Researcher: How does a binder grip a site that mixes charged side chains, greasy patches and glycine-rich loops, each calling for different chemistry? The target is the PspA-associated protein PspAA from Acidiphilium, possibly just one domain of it.

Target sequence: MIIRIMGHGQINLADDFAADLTDIDNTLIQAVNADDATRFTAALERLHEIIGQHGKALPAGYLGSSGMIVPEPGTTLDEAHRMLAHGDLSLPGTEGASR

Starting minibinder: MSKREEAKEIVDKLMEEYKDEIPEFIKIINSMNLSPEEKRELVRELVEFLFDKIYDYFKSGNFPKTFSFFIIYAILDDLITKELQKIALSQ

Predicted starting complex, target first:
């Protein structure tokens, strides 16, 4: 899957990690909804740990859209609130699951 | 109006801001004696430059209060990448 990291660019992550990313995405959304900065920061760090350990560079001429867009390392809960405003609290690729 | 229409206005504003530079950059790339892959590499650098400008825009606090940052960034990712793919891959 192709992931864009805000402020950093695109990486390729094996689809085997899709469940882990979905679980972390749900945790990030729940932390934003609960206004839980500690939980948000921990989940974001875990996300970037997986990306850093298992992400692969794309070819230099890669011209493709991302299937998922994630905050850069160090994104705060306040920034995340602005990113997820109006109750549409999913990352790209999960938008249709919103209630 | 819609989130996609608002994202398109940002893309249009970005393209207008660089309206002289982007076409000239593409013209220069197309005039160079480069392989199609090398041309795609230069277009990718332009894509990443535009995303850095969008990111700087949002970090500077100029973010419209009616926009979700993730949703707008995802729409911009799709719009910018597809437009530059068409330009880079057309003859």
């Amino acid at each position: 899957m192709i992931i864009r990291i805000m402020g950093h660019g695109q990486i390729n992550l094996a689809d085997d990690f899709a469940a882990d990313l979905t679980d972390i995405d749900n945790t990030l959304i729940q932390a934003v909804n609960a206004d839980d900065a500690t939980r948000f920061t921990a989940a974001l760090e875990r996300l970037h740990e997986i990306i850093g350990q298992h992400g692969k560079a794309l070819p230099a001429g890669y011209l493709g859209s991302s299937g998922m867009i994630v905050p850069e390392p160090g994104t705060t809960l306040d920034e995340a609130h602005r990113m997820l405003a109006h109750g549409d609290l999913s990352l790209p690729g999960t938008e249709g699951a919103s209630r | 109006m819609s989130k996609r229409e608002e994202a398109k206005e940002i893309v249009d504003k970005l393209m207008e801001e660089y309206k002289d530079e982007i076409p000239e950059f593409i013209k220069i790339i197309n005039s160079m004696n480069l392989s199609p892959e090398e041309k795609r590499e230069l277009v990718r650098e332009l894509v990443e430059f535009l995303f850095d400008k969008i990111y700087d825009y949002f970090k500077s606090g100029n973010f419209p209060k009616t926009f979700s940052f993730f949703i707008i960034y995802a729409i911009l990712d799709d719009l910018i990448t597809k437009e530059l793919q068409k330009i880079a891959l057309s003859q």

Modeller: Nothing here has been assayed; all structures and effects on binding are model predictions. Every swap is in the binder, and each step is compared with the baseline, the best design so far. That is initially the starting design, which has no reliable binding pose.

Researcher: What does K27Q/E48D/F51L/F58L do?

Modeller: It is expected to reduce affinity. It trims two aromatic rings from the binder's second helix, but with neither version docking convincingly, no contact explains the decline.

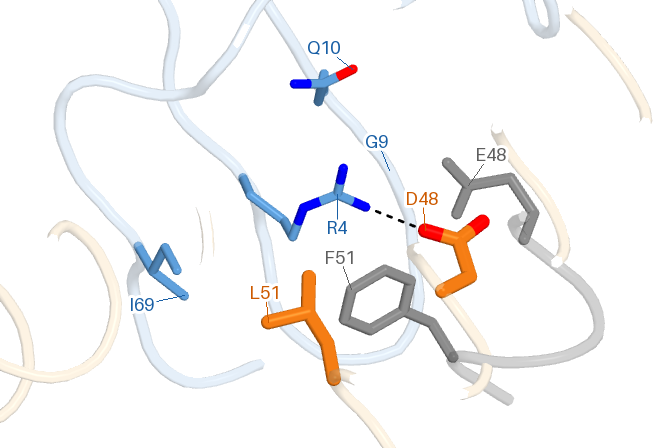
E48D/F51L near target Arg4, Gln10 and Ile69, with old side chains gray, new ones orange and target residues blue. In every panel, a dashed line is a polar contact in that particular model; some don't hold up in repeat predictions, and the text doesn't count them.

Researcher: And E41Q/E48G/F67S/F70L?

Modeller: Affinity is expected to fall. Two acids and two rings go, and glycine may loosen the second helix, though there is still no dependable pose to interpret.

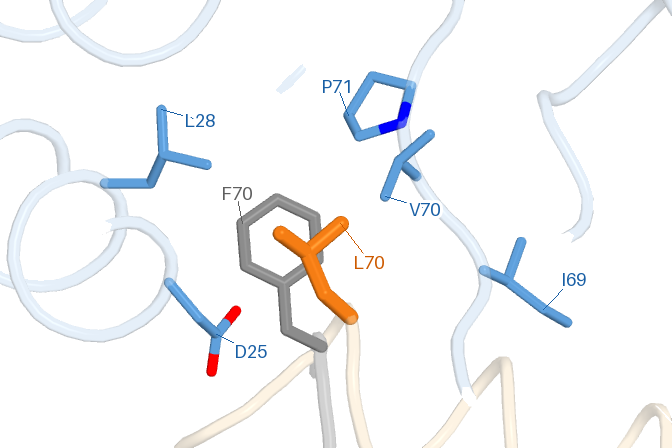
F70L near target Leu28, Ile69 and Pro71, with the old binder laid onto the new pose.

Researcher: What about V43G/R44E/F69L/Y73S?

Modeller: This is also expected to reduce affinity. It reverses a charge and shrinks three helical side chains, leaving the placement unresolved and the baseline unchanged.

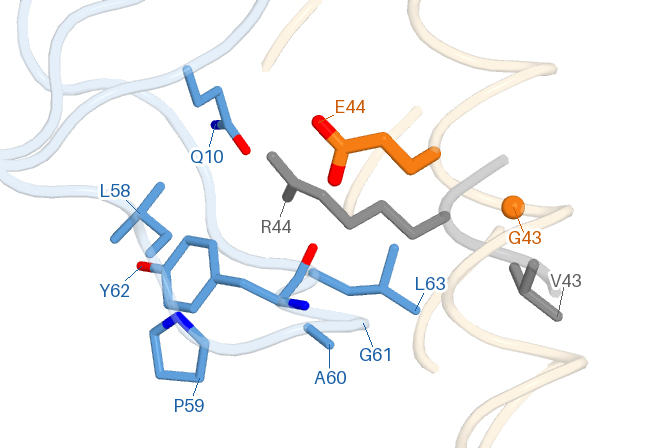
R44E/V43G beside target Gln10 and the stretch from Leu58 to Leu63.

Researcher: How does V47I/Y55W/F63L/K65E fare?

Modeller: Reduced affinity is expected. Resizing three side chains and reversing a loop charge yields no trustworthy pose, so the cause is unclear.

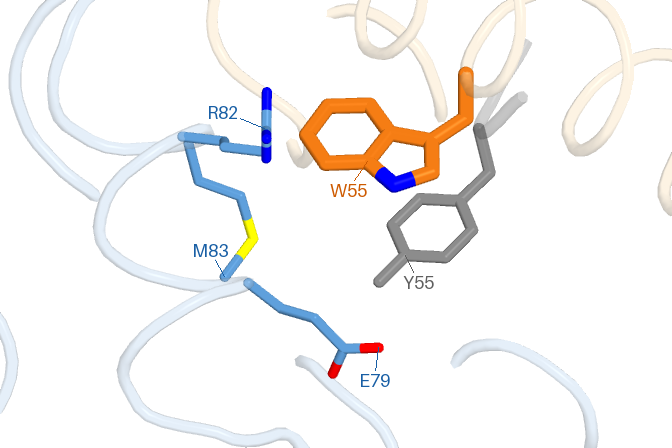
Y55W near target Glu79, Arg82 and Met83, with the old binder laid onto the new pose.

Researcher: And K13E/F69E/D77E/T81I?

Modeller: That is expected to enhance affinity greatly, and it becomes the baseline. A defined pose appears. On the binder's third helix, Glu77 forms a salt bridge with target Arg4 and hydrogen bonds to target Gln10 and Ser66, perhaps because glutamate reaches farther than aspartate. Binder Ile81 rests against target Leu63, binder Glu69 grazes target Leu84 and Gly87, and binder Glu13 has no lasting contact. No single swap can claim the gain.

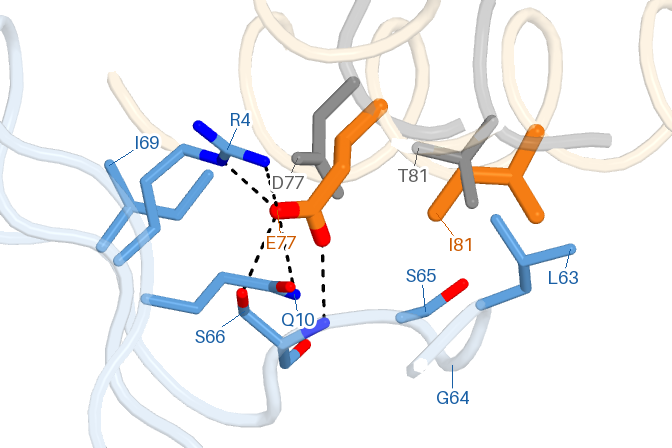
D77E/T81I beside target Arg4, Gln10, Leu63 and Ser66.

Researcher: What comes of E41R/F51K/E77L?

Modeller: It is expected to reduce affinity sharply. The pose becomes unreliable. Binder Leu77 cannot supply glutamate's polar bonds, and binder Lys51 puts positive charge where a ring lay against target Arg4 and Met6. Either could hurt, as could reversing the charge beside target Ala60.

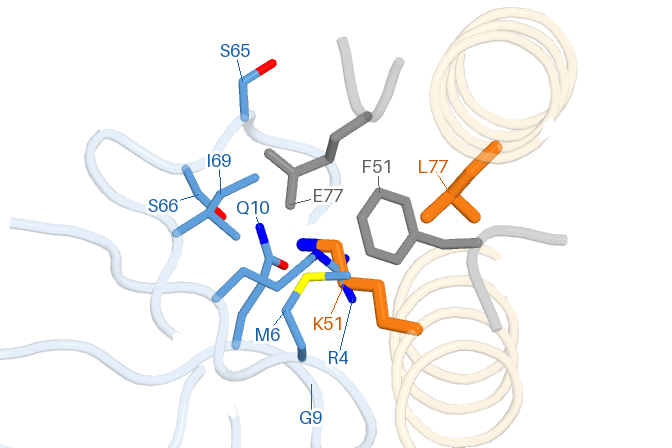
E77L/F51K near target Arg4, Met6 and Ser66, with the variant laid onto the earlier pose.

Researcher: How about I26K/R40A/D52N/D56Y?

Modeller: These swaps are expected to enhance affinity and are carried forward. Binder Tyr56 hydrogen bonds to the backbone of target Gly7, which the aspartate did not reach. Binder Ala40 still meets target Gly61 but gives up Leu63, binder Asn52 brushes target Gly7 and His8, and binder Lys26 makes no steady contact. The pose also shifts, pairing binder Lys59 with target Glu72, so the benefit may be shared.

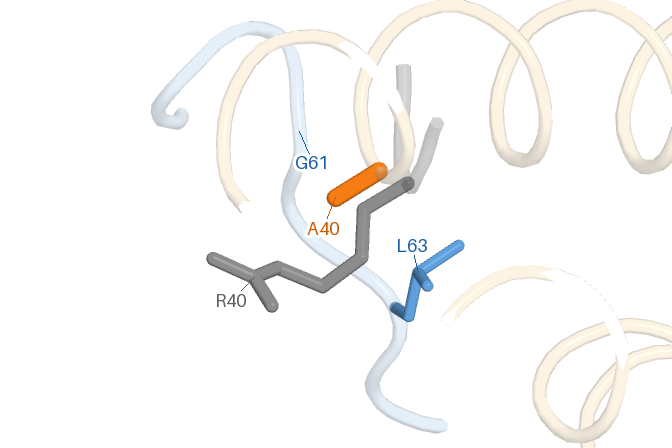
R40A beside target Gly61 and Leu63.

Researcher: What happens with E41M/E48R/F63Y/E77S?

Modeller: Affinity is expected to drop steeply. Binder Glu48 and Glu77 both paired with target Arg4; now one is a like charge and the other is short and neutral. That plausibly explains why no clear pose remains, though the other swaps may contribute.

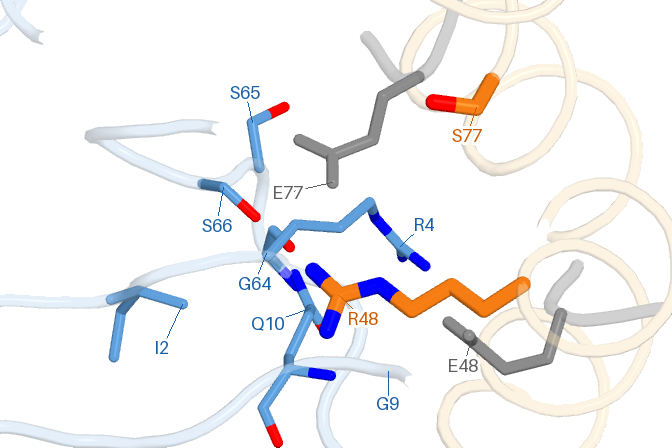
E77S/E48R near target Arg4, Gln10 and Ser66, with the variant laid onto the earlier pose.

Researcher: And A40R/E41A/E48D/N52D?

Modeller: The set is expected to reduce affinity. Locally it looks reasonable: binder Asp48 keeps the bridge to target Arg4, binder Arg40 regains target Leu63, and binder Asp52 bonds to the backbone of target Gly7. However, the pose shifts, and binder Arg44 trades hydrogen bonds with target Gln10 and Tyr62 for one with Pro59. The contacts don't settle the cause.

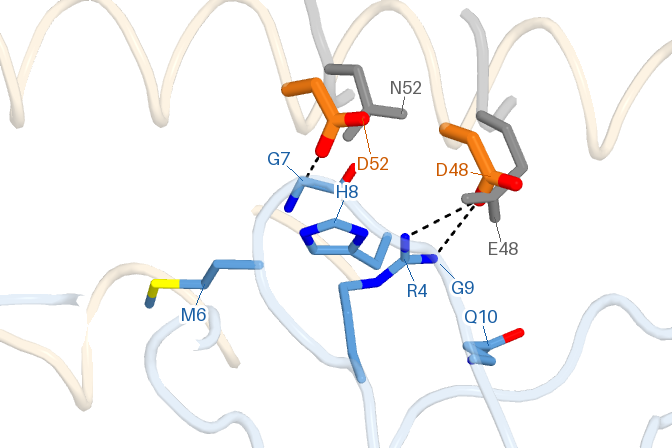
E48D/N52D beside target Arg4, Gly7 and His8.

Researcher: What of E48D/N52D/Y55L/E69Q?

Modeller: A large reduction in affinity is expected. The docking turns uncertain. Binder Tyr55 covered target Met6 and Gly7 and hydrogen bonded to Glu72, a bond leucine cannot make. Binder Gln69 also loses a charge, so blame is hard to assign.

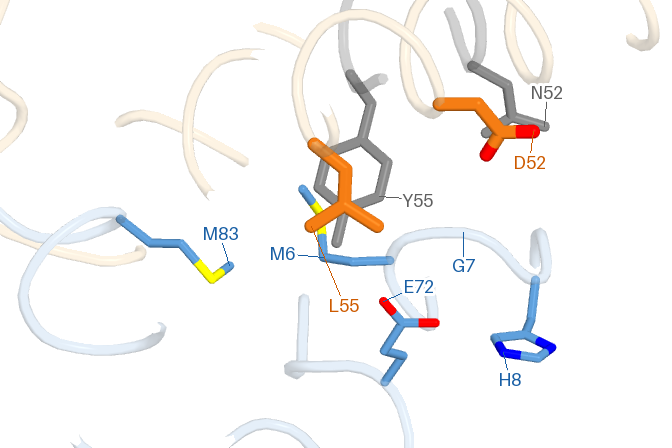
Y55L/N52D near target Met6, Gly7 and Glu72.

Researcher: And A40V/R44I/E69F/A74S?

Modeller: This is expected to reduce affinity markedly. In a shifted pose, binder Ile44 lies along target Gly61 to Leu63 but lacks arginine's hydrogen bonds to target Gln10 and the Tyr62 backbone. Binder Phe69 gains target Met6, while binder Phe51 loses it. The added greasy contacts may not repay the lost polar ones.

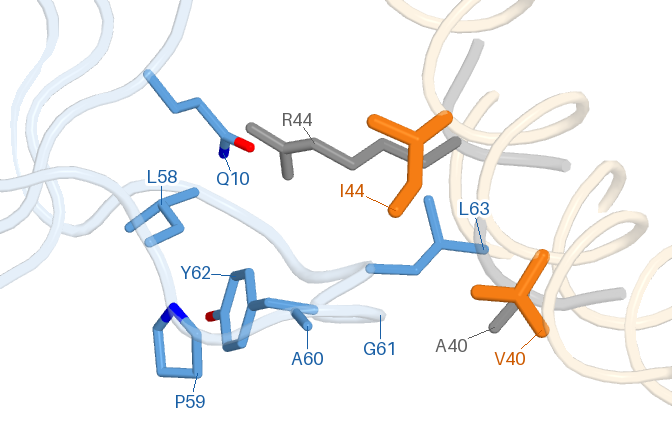
R44I/A40V beside target Gln10, Gly61, Tyr62 and Leu63.

Researcher: What does Y55M do alone?

Modeller: It is expected to reduce affinity severely. This one swap leaves the pose in doubt. Methionine, like leucine, offers neither a flat ring to lay over target Met6 and Gly7 nor a hydroxyl for target Glu72. Tyrosine probably matters for one or both.

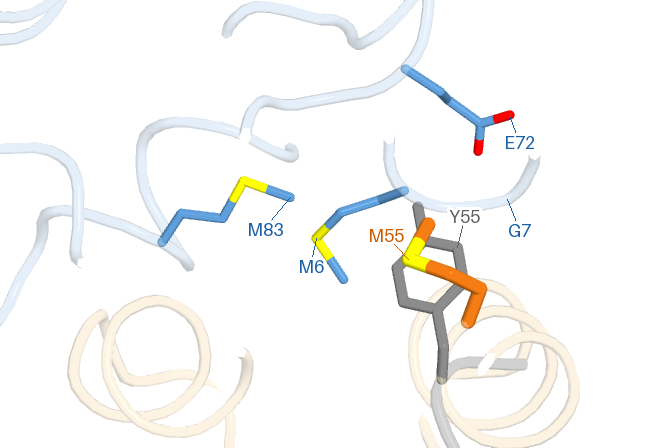
Y55M near target Met6, Gly7 and Glu72.

Researcher: And F67V?

Modeller: Enhanced affinity is expected, making this the baseline. The binder's loop phenylalanine only skimmed target Met83, and valine only skims target Ala85 and His86. The benefit is probably indirect, with less bulk letting the binder resettle. Binder Glu69 gains a salt bridge to target Arg82, binder Lys65 a backbone hydrogen bond to target His86, and binder Phe70 a contact with target Pro92, although the binder's bridge to target Glu72 goes.

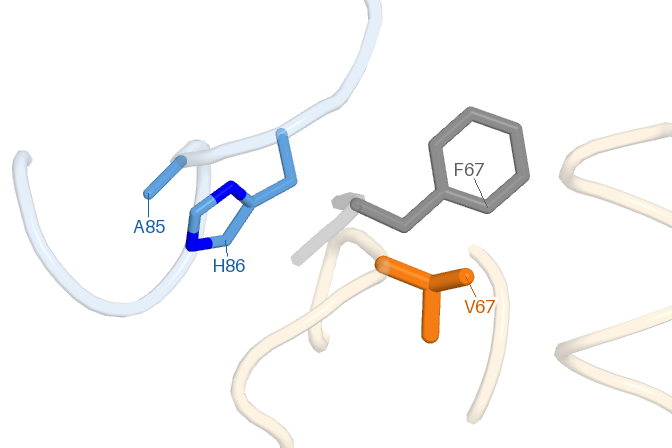
F67V beside target Ala85 and His86.

Researcher: What about E69L?

Modeller: Affinity is expected to fall heavily. Binder Glu69 paired with target Arg82, lay against Met83 and bonded to it backbone to backbone. Leucine could keep a backbone bond but has no charge, which may be why a credible pose disappears.

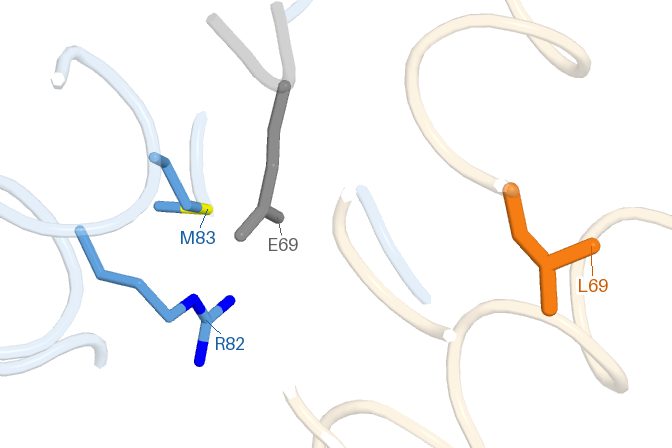
E69L near target Arg82 and Met83, with the variant laid onto the earlier pose.

Researcher: And V47Y/E69L/E77L?

Modeller: Together they are expected to reduce affinity greatly. The binder loses acids facing both target Arg82 and Arg4, and its placement becomes uncertain. Since E69L does comparable damage alone, this says little about binder Tyr47, which replaces a valine lightly touching target Leu63.

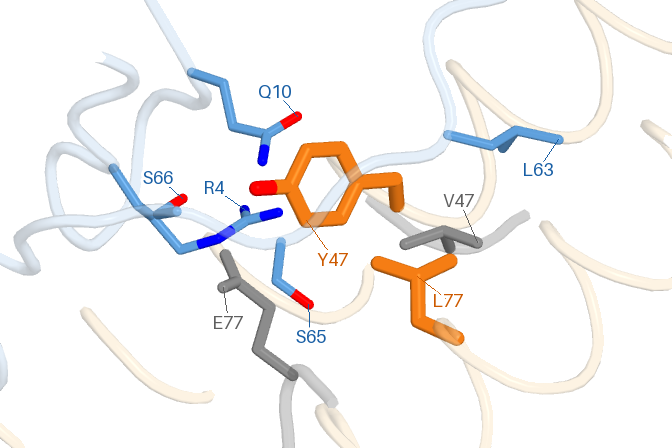
E77L/V47Y near target Arg4, Leu63 and Ser66, with the variant laid onto the earlier pose.

Researcher: How does R4Y/R44L/A74V/Q85M turn out?

Modeller: A steep loss of affinity is expected. No firm pose survives. The binder's own Arg4 had no steady contact, but its Arg44 hydrogen bonded to target Gln10 and Tyr62, which leucine's side chain cannot do. Binder Val74 might also crowd target Pro92.

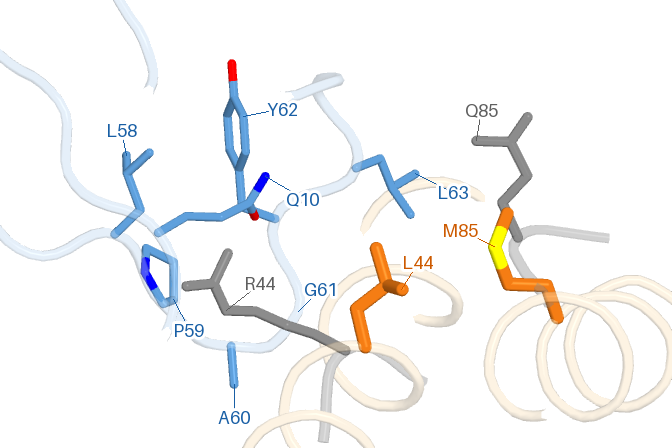
R44L/Q85M near target Gln10, Tyr62 and Leu63.

Researcher: And E48D/V67A/A74T?

Modeller: This step is expected to enhance affinity, and it is kept. Binder Asp48 preserves the bridge to target Arg4, while binder Ala67 and Thr74 touch the target only lightly. Binder Lys3 gains a hydrogen bond to the backbone of target His86, and binder Arg44 exchanges target Gln10 for the Pro59 backbone. E48D also appears in unfavorable steps, so its own contribution is unknown.

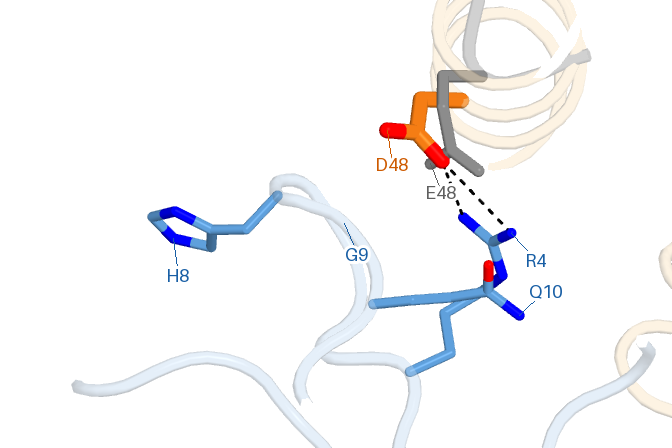
E48D beside target Arg4, His8 and Gln10.

Researcher: What does E69Y do?

Modeller: It is expected to reduce affinity substantially, so the baseline stands. Binder Tyr69 lies against target Arg82 and Met83, but both the salt bridge and the backbone bond are gone. As with leucine, bulk seems a poor substitute for charge.

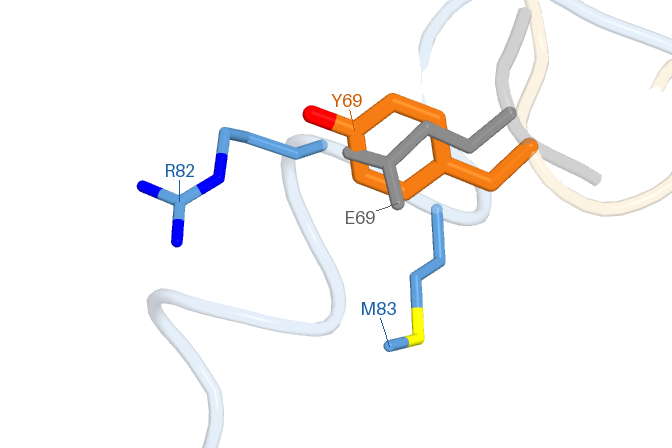
E69Y beside target Arg82 and Met83.

Researcher: Which design comes out best?

Modeller: The one carrying K13E/I26K/R40A/E48D/D52N/D56Y/F67A/F69E/A74T/D77E/T81I. It has a confidently modelled interface and is expected to bind far more tightly than the start.

Final sequence: MSKREEAKEIVDELMEEYKDEIPEFKKIINSMNLSPEEKAELVRELVDFLFNKIYYYFKSGNFPKTASEFIIYTILEDLIIKELQKIALSQ

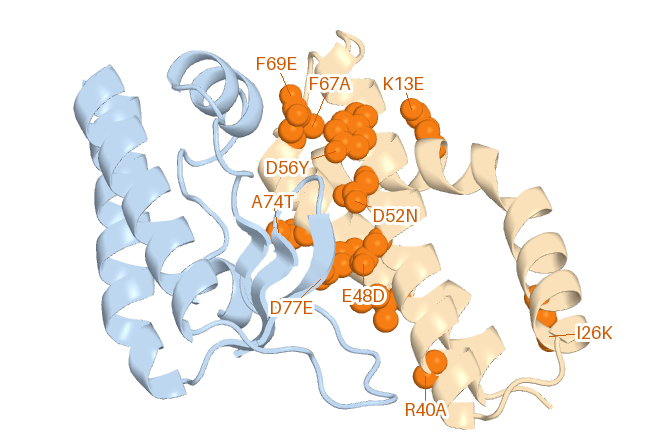
The final complex, with the target pale blue, the binder pale orange and side chains that differ from the start as orange spheres.

Researcher: So what does this target want?

Modeller: The predictions favor acids facing its arginines: binder Glu69 at target Arg82, and binder Glu77 with an acid at position 48 at target Arg4. They favor rings around target Met6, from binder Phe51, Tyr55, Phe70 and Tyr73. Exposed target backbone suits hydrogen-bonding side chains, with binder Arg44 at target Pro59 and Tyr62, and binder Asn52 and Tyr56 at target Gly7. Binder position 67 does better with less bulk than phenylalanine.

Single swaps support the choices at binder positions 55, 67 and 69; the rest relies on grouped swaps and modelled contacts. The predictions argue against giving up binder Tyr55, placing positive charge beside target Arg4, or replacing the binder's charged anchors with greasy side chains.